How does an antibody grip a surface where greasy side chains and exposed backbone lie among charges of both signs? It has to cover the nonpolar parts while finding partners for the polar groups it takes away from water. That was the problem posed by a site on a peptidase S9 prolyl oligopeptidase catalytic domain-containing protein from Mesangiospermae.

The target sequence was: MGIFLGMQAPETFVAAAARNPVCNLQLMVGTTDIPDWCFLEVYGKEGKNCFTESPLADTLTQFYQKSPISHISKVKTPTLFLLGAKDLRVPVSNGLQYARALKERGVDTKIIVFPEDIHGLDKPQSDFESFLNIGVWFKKYMSK

The starting antibody Fv was: VH: QVQLQESGPGLVKPSQTLSLTCSFSGFSSPLSEISAGWIRQPSGKGLEWLAYIDPDDDTKYNPSLKSRLTISKDTSKNQVSLKITSVTAADTAVYFCARNMGLVFIYWGQGTLVTVSS VL: DIQMTQSTSSLSASVGDRVTITCRASQRINGRIAWYQQKPGKAVKLLIYYEFVFISGVPSRFSGSGSGTDYTLTISSLQQEDFATYFCQQYRSLPLTFGQGTKLEIK

Folding the sequences together gives this model.
């Protein structure tokens, strides 16, 4: 899960790229192969003590509030998403939902889905294609 | 490495049943975990969705063919089959099988031509 | 049923041209559109779905856009290998339906 930021000037980010990002813990906790990790992200060490397969509504609200998607109105940065369709760790629905929401808000957004890749995007061709597309994406915004 | 291969009769007489089979190979997921479907293309025309079958064997059919369609799955052979009953010349087309990714078709076979003629 | 209309059945262009293929849905589909490339003797290839989500391996010169009922596929600098027939498909509701196709030919 990597995020790359393109800078036009010190402290200014003009583009971003994300590989299999966690965007919505409320969605992730019901679909991931590591649901207890979602509790640790929200509650820290106490997450081990309160883990349950059927979180109550208040718990799901906490998951949403701690998720990047709950702050989406503040995101203006053009963002590229690189998603493995077979990712059981961070299911592809996370990146898809978040990217669609960014596009709805008028943020420049592109998604590339790797149909046979898992969380790591580790296949040599996928890793190479990811690298090239990140470069092309940043060049697009850093030249202005 | 990922391959879908259609197999069919080539020629079928009117009023008979058209049977098609699609063999899947090179996929990391077994057929029991994927959705598959059939699309056809009459000569010089566009694509027409026929049916798909999902992992729990739920089936969906294009209603325009008035329940003449049957899609089935044989997970032990990694095959998906389509039958079309009471064929006419209007059923002459290239028939494609495909693997679904949700409601879109990510991998397609090369297609097999079926001609309905007396 | 949702009908998909590609008003242009054939389009002539030269290598290097910017080409736009349009597709109109009879009802709002809210981005539930896919674009396919068909070449003779080759398997049909999914290029883009969800309006702007690319399948890996698809060249960056392809882009998708649109909203509501009106959608486009754009090729920013046409290459020799891009001459093919292009179909849109809606997947907002069953039955799944395709446009008639737009054949992109060498001028």
């Amino acid at each position: 899960m990597g995020i790359f930021l393109g800078m036009q000037a010190p402290e200014t980010f003009v583009a971003a790229a994300a590989r299999n990002p966690v965007c919505n813990l409320q969605l992730m906790v019901g679909t991931t192969d590591i649901p207890d990790w979602c509790f640790l992200e929200v509650y820290g060490k106490e997450g081990k003590n309160c883990f349950t397969e059927s979180p109550l509504a208040d718990t799901l609200t906490q998951f949403y509030q701690k998720s990047p998607i709950s702050h989406i109105s503040k995101v203006k940065t053009p963002t590229l998403f690189l998603l493995g369709a077979k990712d059981l760790r961070v299911p592809v629905s996370n990146g898809l939902q978040y990217a669609r929401a960014l596009k709805e808000r008028g943020v420049d957004t592109k998604i590339i889905v790797f149909p046979e890749d898992i969380h790591g995007l580790d296949k040599p061709q996928s890793d190479f294609e990811s690298f090239l597309n990140i470069g092309v994406w940043f060049k697009k915004y850093m030249s202005k | 490495q990922v391959q879908l291969q259609e197999s069919g009769p080539g020629l079928v007489k009117p009023s008979q049943t058209l049977s098609l089979t699609c063999s899947f190979s090179g996929f990391s997921s077994p057929l029991s975990e994927i959705s598959a479907g059939w699309i056809r293309q009459p000569s010089g025309k566009g694509l027409e969705w026929l049916a798909y079958i999902d992992p729990d064997d739920d089936t969906k059919y294009n209603p325009s063919l008035k329940s003449r369609l049957t899609i089935s799955k044989d997970t032990s052979k990694n095959q998906v089959s389509l039958k079309i009953t009471s064929v006419t010349a209007a059923d002459t087309a290239v028939y494609f099988c495909a693997r679904n990714m949700g409601l879109v078709f990510i991998y397609w076979g090369q297609g097999t031509l079926v001609t309905v003629s007396s | 049923d949702i009908q998909m209309t590609q008003s242009t059945s054939s389009l002539s262009a030269s290598v290097g041209d910017r080409v736009t293929i349009t597709c109109r849905a009879s009802q709002r589909i809210n981005g539930r559109i896919a674009w396919y490339q068909q070449k003779p003797g080759k398997a049909v290839k999914l290029l883009i779905y969800y309006e702007f989500v690319f399948i890996s391996g698809v060249p960056s010169r392809f882009s998708g856009s649109g909203s509501g009922t009106d959608y486009t596929l754009t090729i920013s600098s046409l290459q020799q290998e891009d001459f093919a027939t292009y179909f849109c498909q809606q997947y907002r509701s069953l039955p799944l339906t395709f446009g008639q196709g737009t054949k992109l030919e060498i001028k």

Every structure and outcome here came from computation, and none was measured. Antibody residues carry HC or LC for the heavy or light chain, and unprefixed residues belong to the target. Numbering is sequential along each chain.

At the start, the second LC hypervariable loop, CDR-L2, lay along a target strand, making backbone hydrogen bonds with I111 and V113. The HC met the loop residues K86, P115 and E116. Each design was compared with the reference, the best one up to that point.

HC S29Y was predicted to impair binding. The serine, in CDR-H1, had only grazed K86, and the tyrosine variant could not be placed reliably, so the contacts left the loss unexplained.

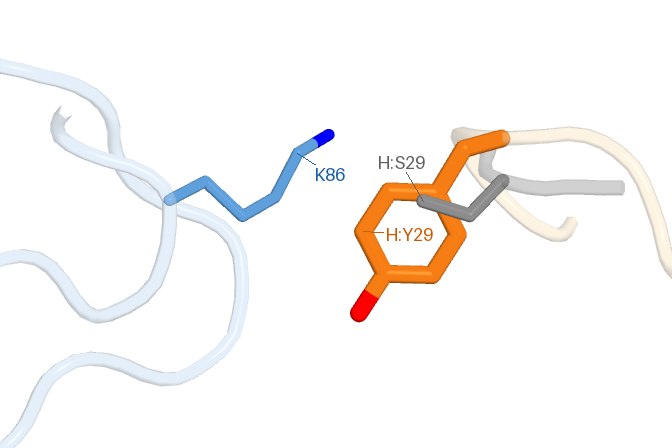
HC S29Y is shown near K86, with the old side chain gray, the new one orange and the target blue. These views use one predicted model apiece and draw its polar contacts as dashes; the text goes by what most predictions agree on, which may be fewer bonds.

With HC S28A/LC S56W, computed binding went down. HC S28 had hydrogen-bonded to K86, while LC S56 had paired with the V113 backbone and rested against F114. No dependable pose emerged, and either the lost hydroxyl groups or tryptophan's bulk could have been responsible.

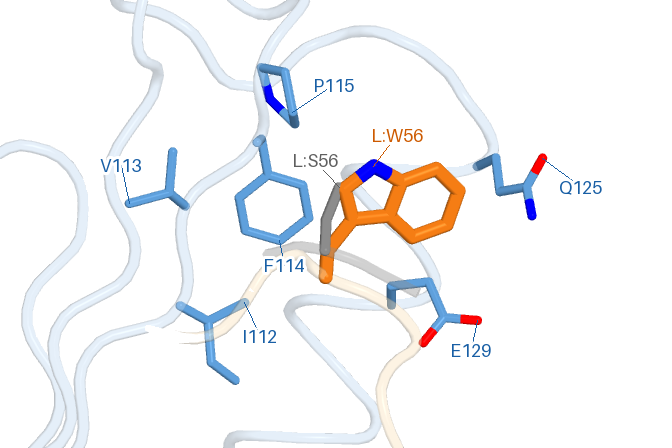
LC S56W is shown with V113, F114 and E129.

LC G31H/S56N made the modelled interaction stronger. In CDR-L1, where glycine had made no lasting contact, histidine lay against R100 and hydrogen-bonded to it. LC N56 kept serine's contacts, added packing against I112 and hydrogen-bonded to E129, which lost its bond to the LC G57 backbone. LC Y50 also gained contacts with L96 and R100. Either mutation could have helped, and both entered the new reference.

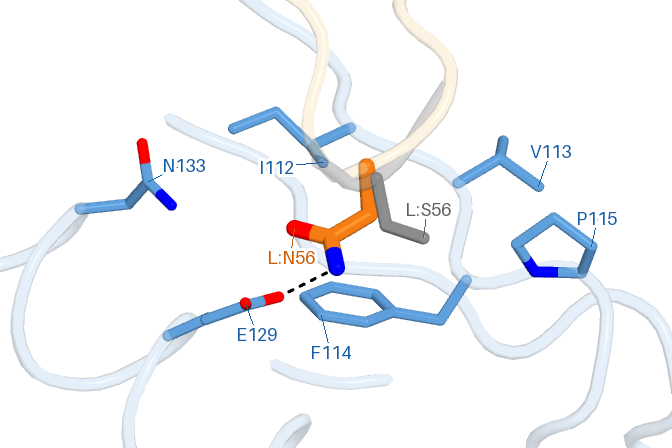
LC S56N appears beside I112, V113, F114 and E129.

LC F54L/I55N was expected to be a much weaker binder. LC F54 had packed against K110 and I112 while its backbone paired with the target strand, and LC I55 had touched P115. The variant's placement was uncertain, but trading a ring for leucine and a hydrocarbon for an amide may have loosened this stretch.

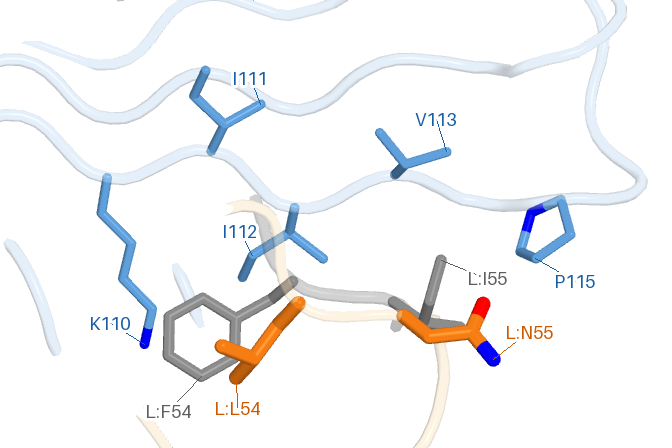
LC F54L/I55N is laid onto the earlier pose, beside K110, I112 and P115.

HC S28D left computed binding about the same. Serine had by now only brushed K86 and E116, whereas aspartate formed a salt bridge with K123. Perhaps the attraction merely repaid the cost of removing water from the charges. The mutation was not kept.

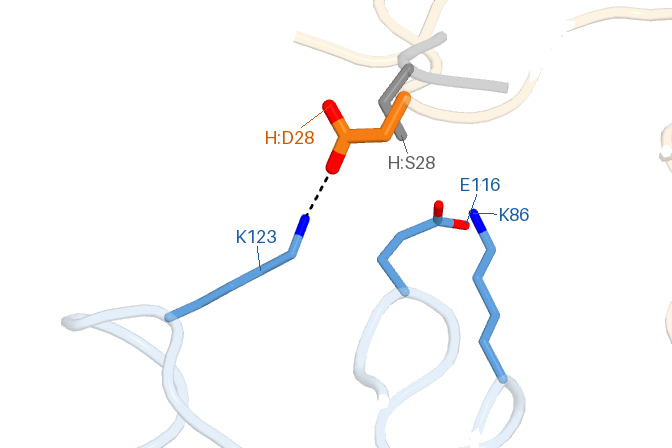
HC S28D is shown with K86, E116 and K123.

The predicted effect of HC M101I/LC F52L was strongly negative. LC F52 had spread across A99, R100, K103, T109 and I111. Leucine reached only K103 and I111, though it added a backbone bond to the latter. In CDR-H3, isoleucine lost methionine's faint contacts with A85 and P115, and elsewhere LC H31 let go of R100. Losing the broad ring was a plausible cause, but it was not tested alone.

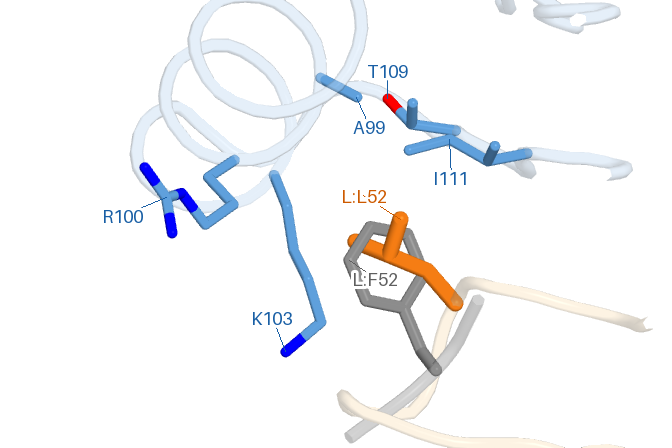
LC F52L appears among A99, R100, K103, T109 and I111.

Computed binding fell sharply with HC S29R/LC F52I. In the reference, HC S29 hydrogen-bonded to K86, and LC F52 spanned helix and strand. The variant gave no trustworthy structure. Arginine might have repelled K86, and isoleucine might have covered too little of the ring's patch.

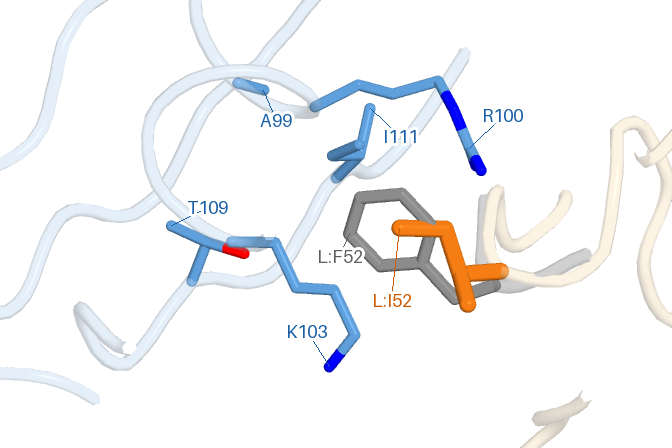
LC F52I is shown with A99, R100, K103, T109 and I111.

HC I106W/LC V53M made the modelled interaction far weaker. HC I106, in CDR-H3, had leaned on P115, and LC V53 had nestled among L96, I111 and V113. Both replacements were hydrophobic but larger, suggesting a problem of fit, although there was no reliable pose to confirm it.

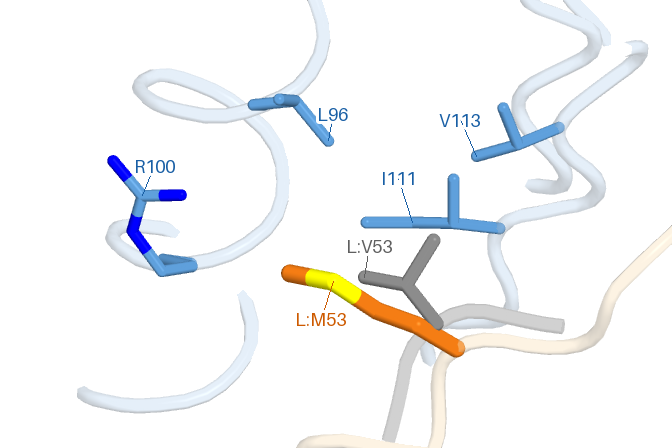
LC V53M appears beside L96, R100, I111 and V113.

HC I34R was predicted to improve binding. This CDR-H1 isoleucine had had no steady partner on the target, but arginine reached E116 for a salt bridge and hydrogen-bonded to the P115 backbone. It also came near the positive K86, a repulsion perhaps eased by a new salt bridge from HC E33 to that lysine. The gains apparently outweighed losing the bond from HC S29 to K86 and the bridge from HC R99 to E116. This design became the reference.

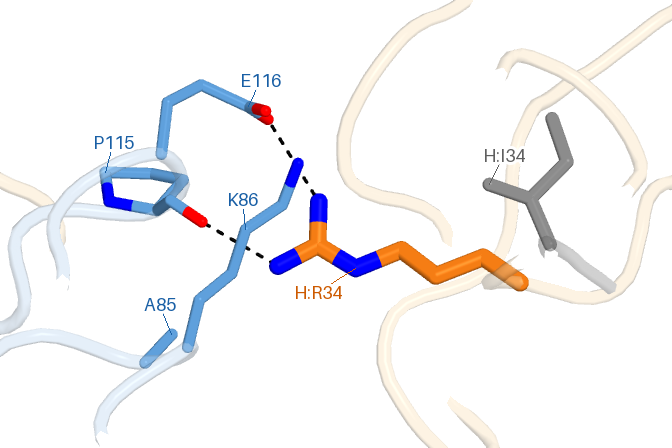
HC I34R is shown with A85, K86, P115 and E116.

For HC R34M/LC N56K, the predicted effect was large and negative. Methionine could not reproduce arginine's bridge to E116, and lysine replaced an amide that had fitted against I112, F114 and E129. Lysine might seem a natural partner for E129, but the modelling settled on no arrangement in which to check that.

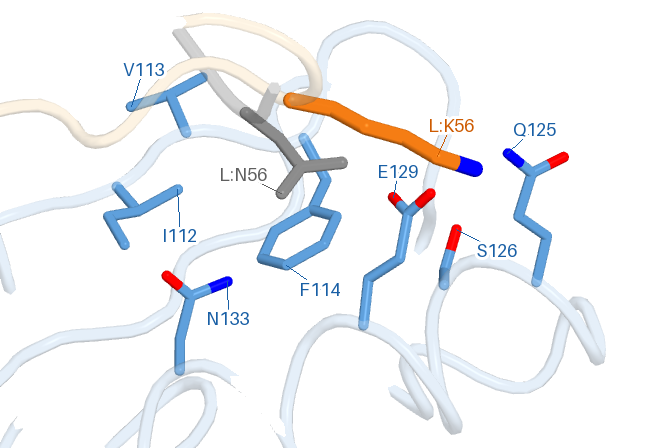
LC N56K is laid onto the earlier pose, near I112, F114 and E129.

With HC R34I/LC F54E, the modelled interaction was essentially unchanged. Restoring isoleucine removed arginine's contacts, and the earlier HC bonds to K86 and E116 returned. LC E54 kept phenylalanine's packing partners and backbone bonds while adding a salt bridge with K110. Since isoleucine had already fared worse than arginine, glutamate probably made up the difference. The reference stayed as it was.

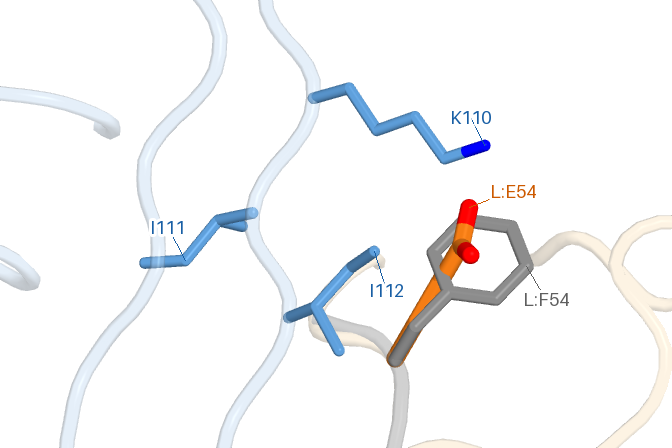
LC F54E appears alongside K110, I111 and I112.

LC V53M/F54I was predicted to impair binding severely. These neighbours had covered L96 and the strand from K110 to V113, and their replacements could not be positioned with confidence. LC V53M had now appeared in two large losses, which made it suspect without clearing its partners.

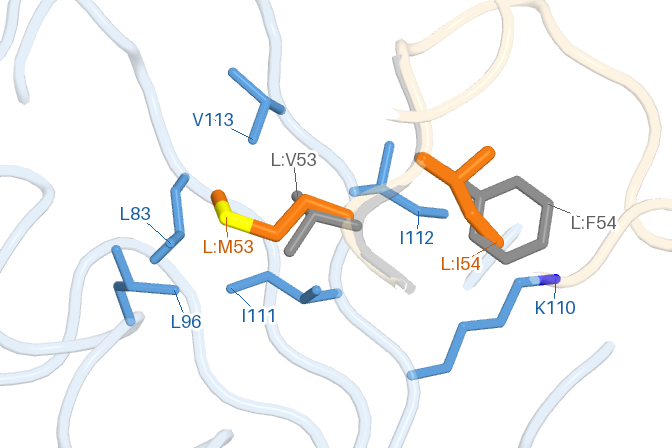
LC V53M/F54I is shown with L96 and K110 through V113.

HC E33W/LC N56L sent computed binding steeply down. Tryptophan removed the charge that had paired with K86, and leucine removed the amide that had bonded to E129. With no credible pose, either missing polar contact remained a possible cause.

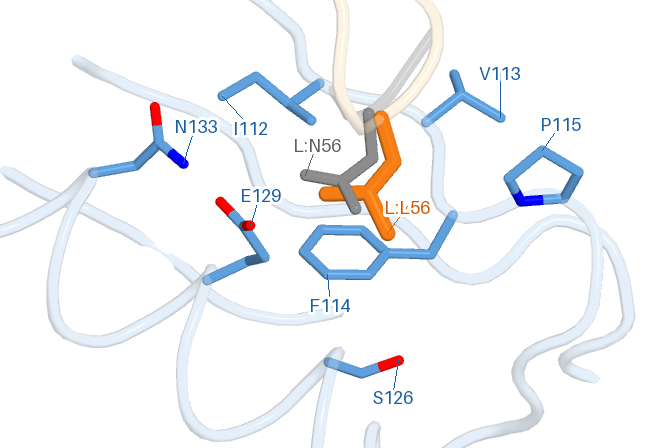
LC N56L appears near I112, V113, F114 and E129.

The reversion LC N56S was expected to give a weaker binder. Serine retained the V113 backbone bond and F114 packing but lost I112 and E129, the latter returning to the LC G57 backbone. LC H31 and LC Y50 also lost their bonds to R100. In this background, asparagine's longer reach seemed useful, and it stayed.

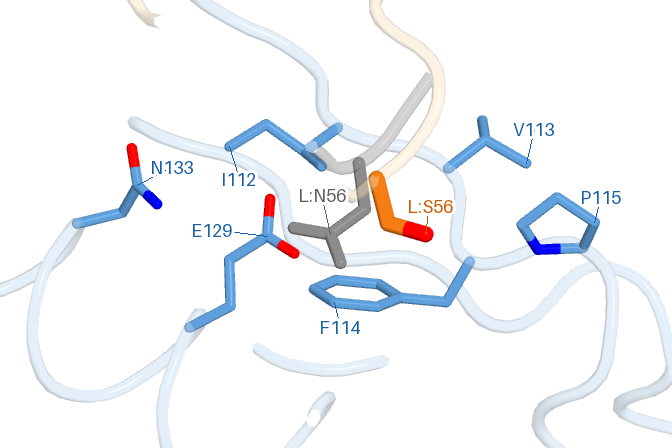
LC N56S is shown with I112, V113, F114 and E129.

With LC N56S/R92N, computed binding went up, and both mutations were carried forward. Serine made the same local trade as before, but this time the bonds to R100 survived. Because the reversion alone had been unfavourable, the gain pointed to LC R92N in CDR-L3. Neither residue there touched the target steadily, so direct contacts did not explain it. Less positive charge may have suited a site rich in lysine and arginine, and HC R99 also no longer sat close to K86.

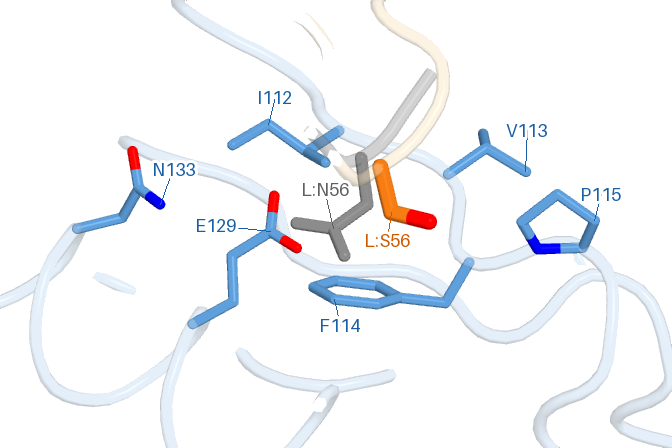
LC N56S appears beside I112, V113, F114 and E129.

The modelled interaction became much weaker with LC E51D/V53F. LC E51 had formed salt bridges with R100 and K103, and aspartate, one carbon shorter, reached neither. Phenylalanine kept valine's contacts with L96 and I111 but exchanged V113 for R100, which lost its bonds to LC H31 and LC Y50. Shortened reach and added bulk could both have contributed.

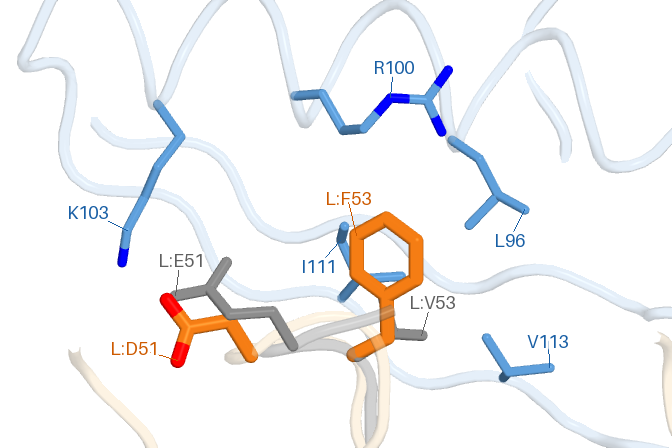
LC E51D/V53F is shown with L96, R100, K103, I111 and V113.

The best design overall therefore differed from the start by HC I34R and LC G31H/R92N. It was expected to be a much stronger binder than the starting antibody, with moderate confidence in its predicted interface.

Its sequence was: VH: QVQLQESGPGLVKPSQTLSLTCSFSGFSSPLSERSAGWIRQPSGKGLEWLAYIDPDDDTKYNPSLKSRLTISKDTSKNQVSLKITSVTAADTAVYFCARNMGLVFIYWGQGTLVTVSS VL: DIQMTQSTSSLSASVGDRVTITCRASQRINHRIAWYQQKPGKAVKLLIYYEFVFISGVPSRFSGSGSGTDYTLTISSLQQEDFATYFCQQYNSLPLTFGQGTKLEIK

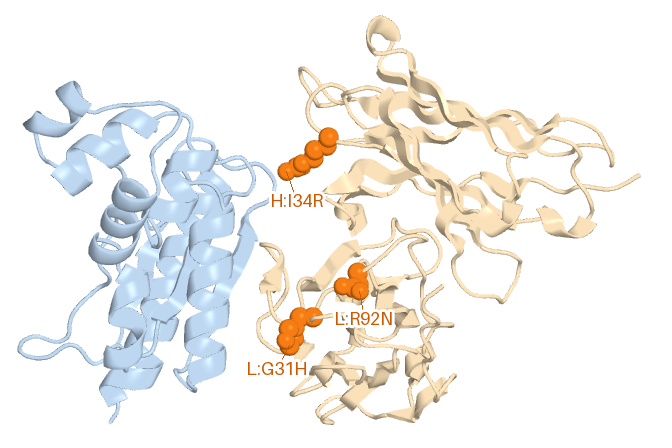
The whole complex shows the target in pale blue and the antibody in pale orange, with side chains that differ from the start as orange spheres.

So what did this target want? The predictions favoured a CDR-L2 backbone paired with the target strand through LC positions 54 and 56, supported by a broad aromatic ring at LC 52, a compact valine at LC 53 and hydrophobic cover for P115 from LC I55 and HC I106. LC 54 accepted phenylalanine or a glutamate able to pair with K110. LC 56 suited a small polar residue, with asparagine ahead of serine in the direct comparison.

Around that core, they favoured polar side chains long enough to reach their partners: HC R34 for E116, HC E33 for K86, LC E51 for R100 and K103, and LC H31 for R100. Neutral asparagine was preferred to arginine at LC 92. What they disfavoured, mostly on the evidence of paired mutations, was shrinking LC 51 or LC 52, enlarging LC 53, and putting long or bulky side chains at LC 56 or HC 29.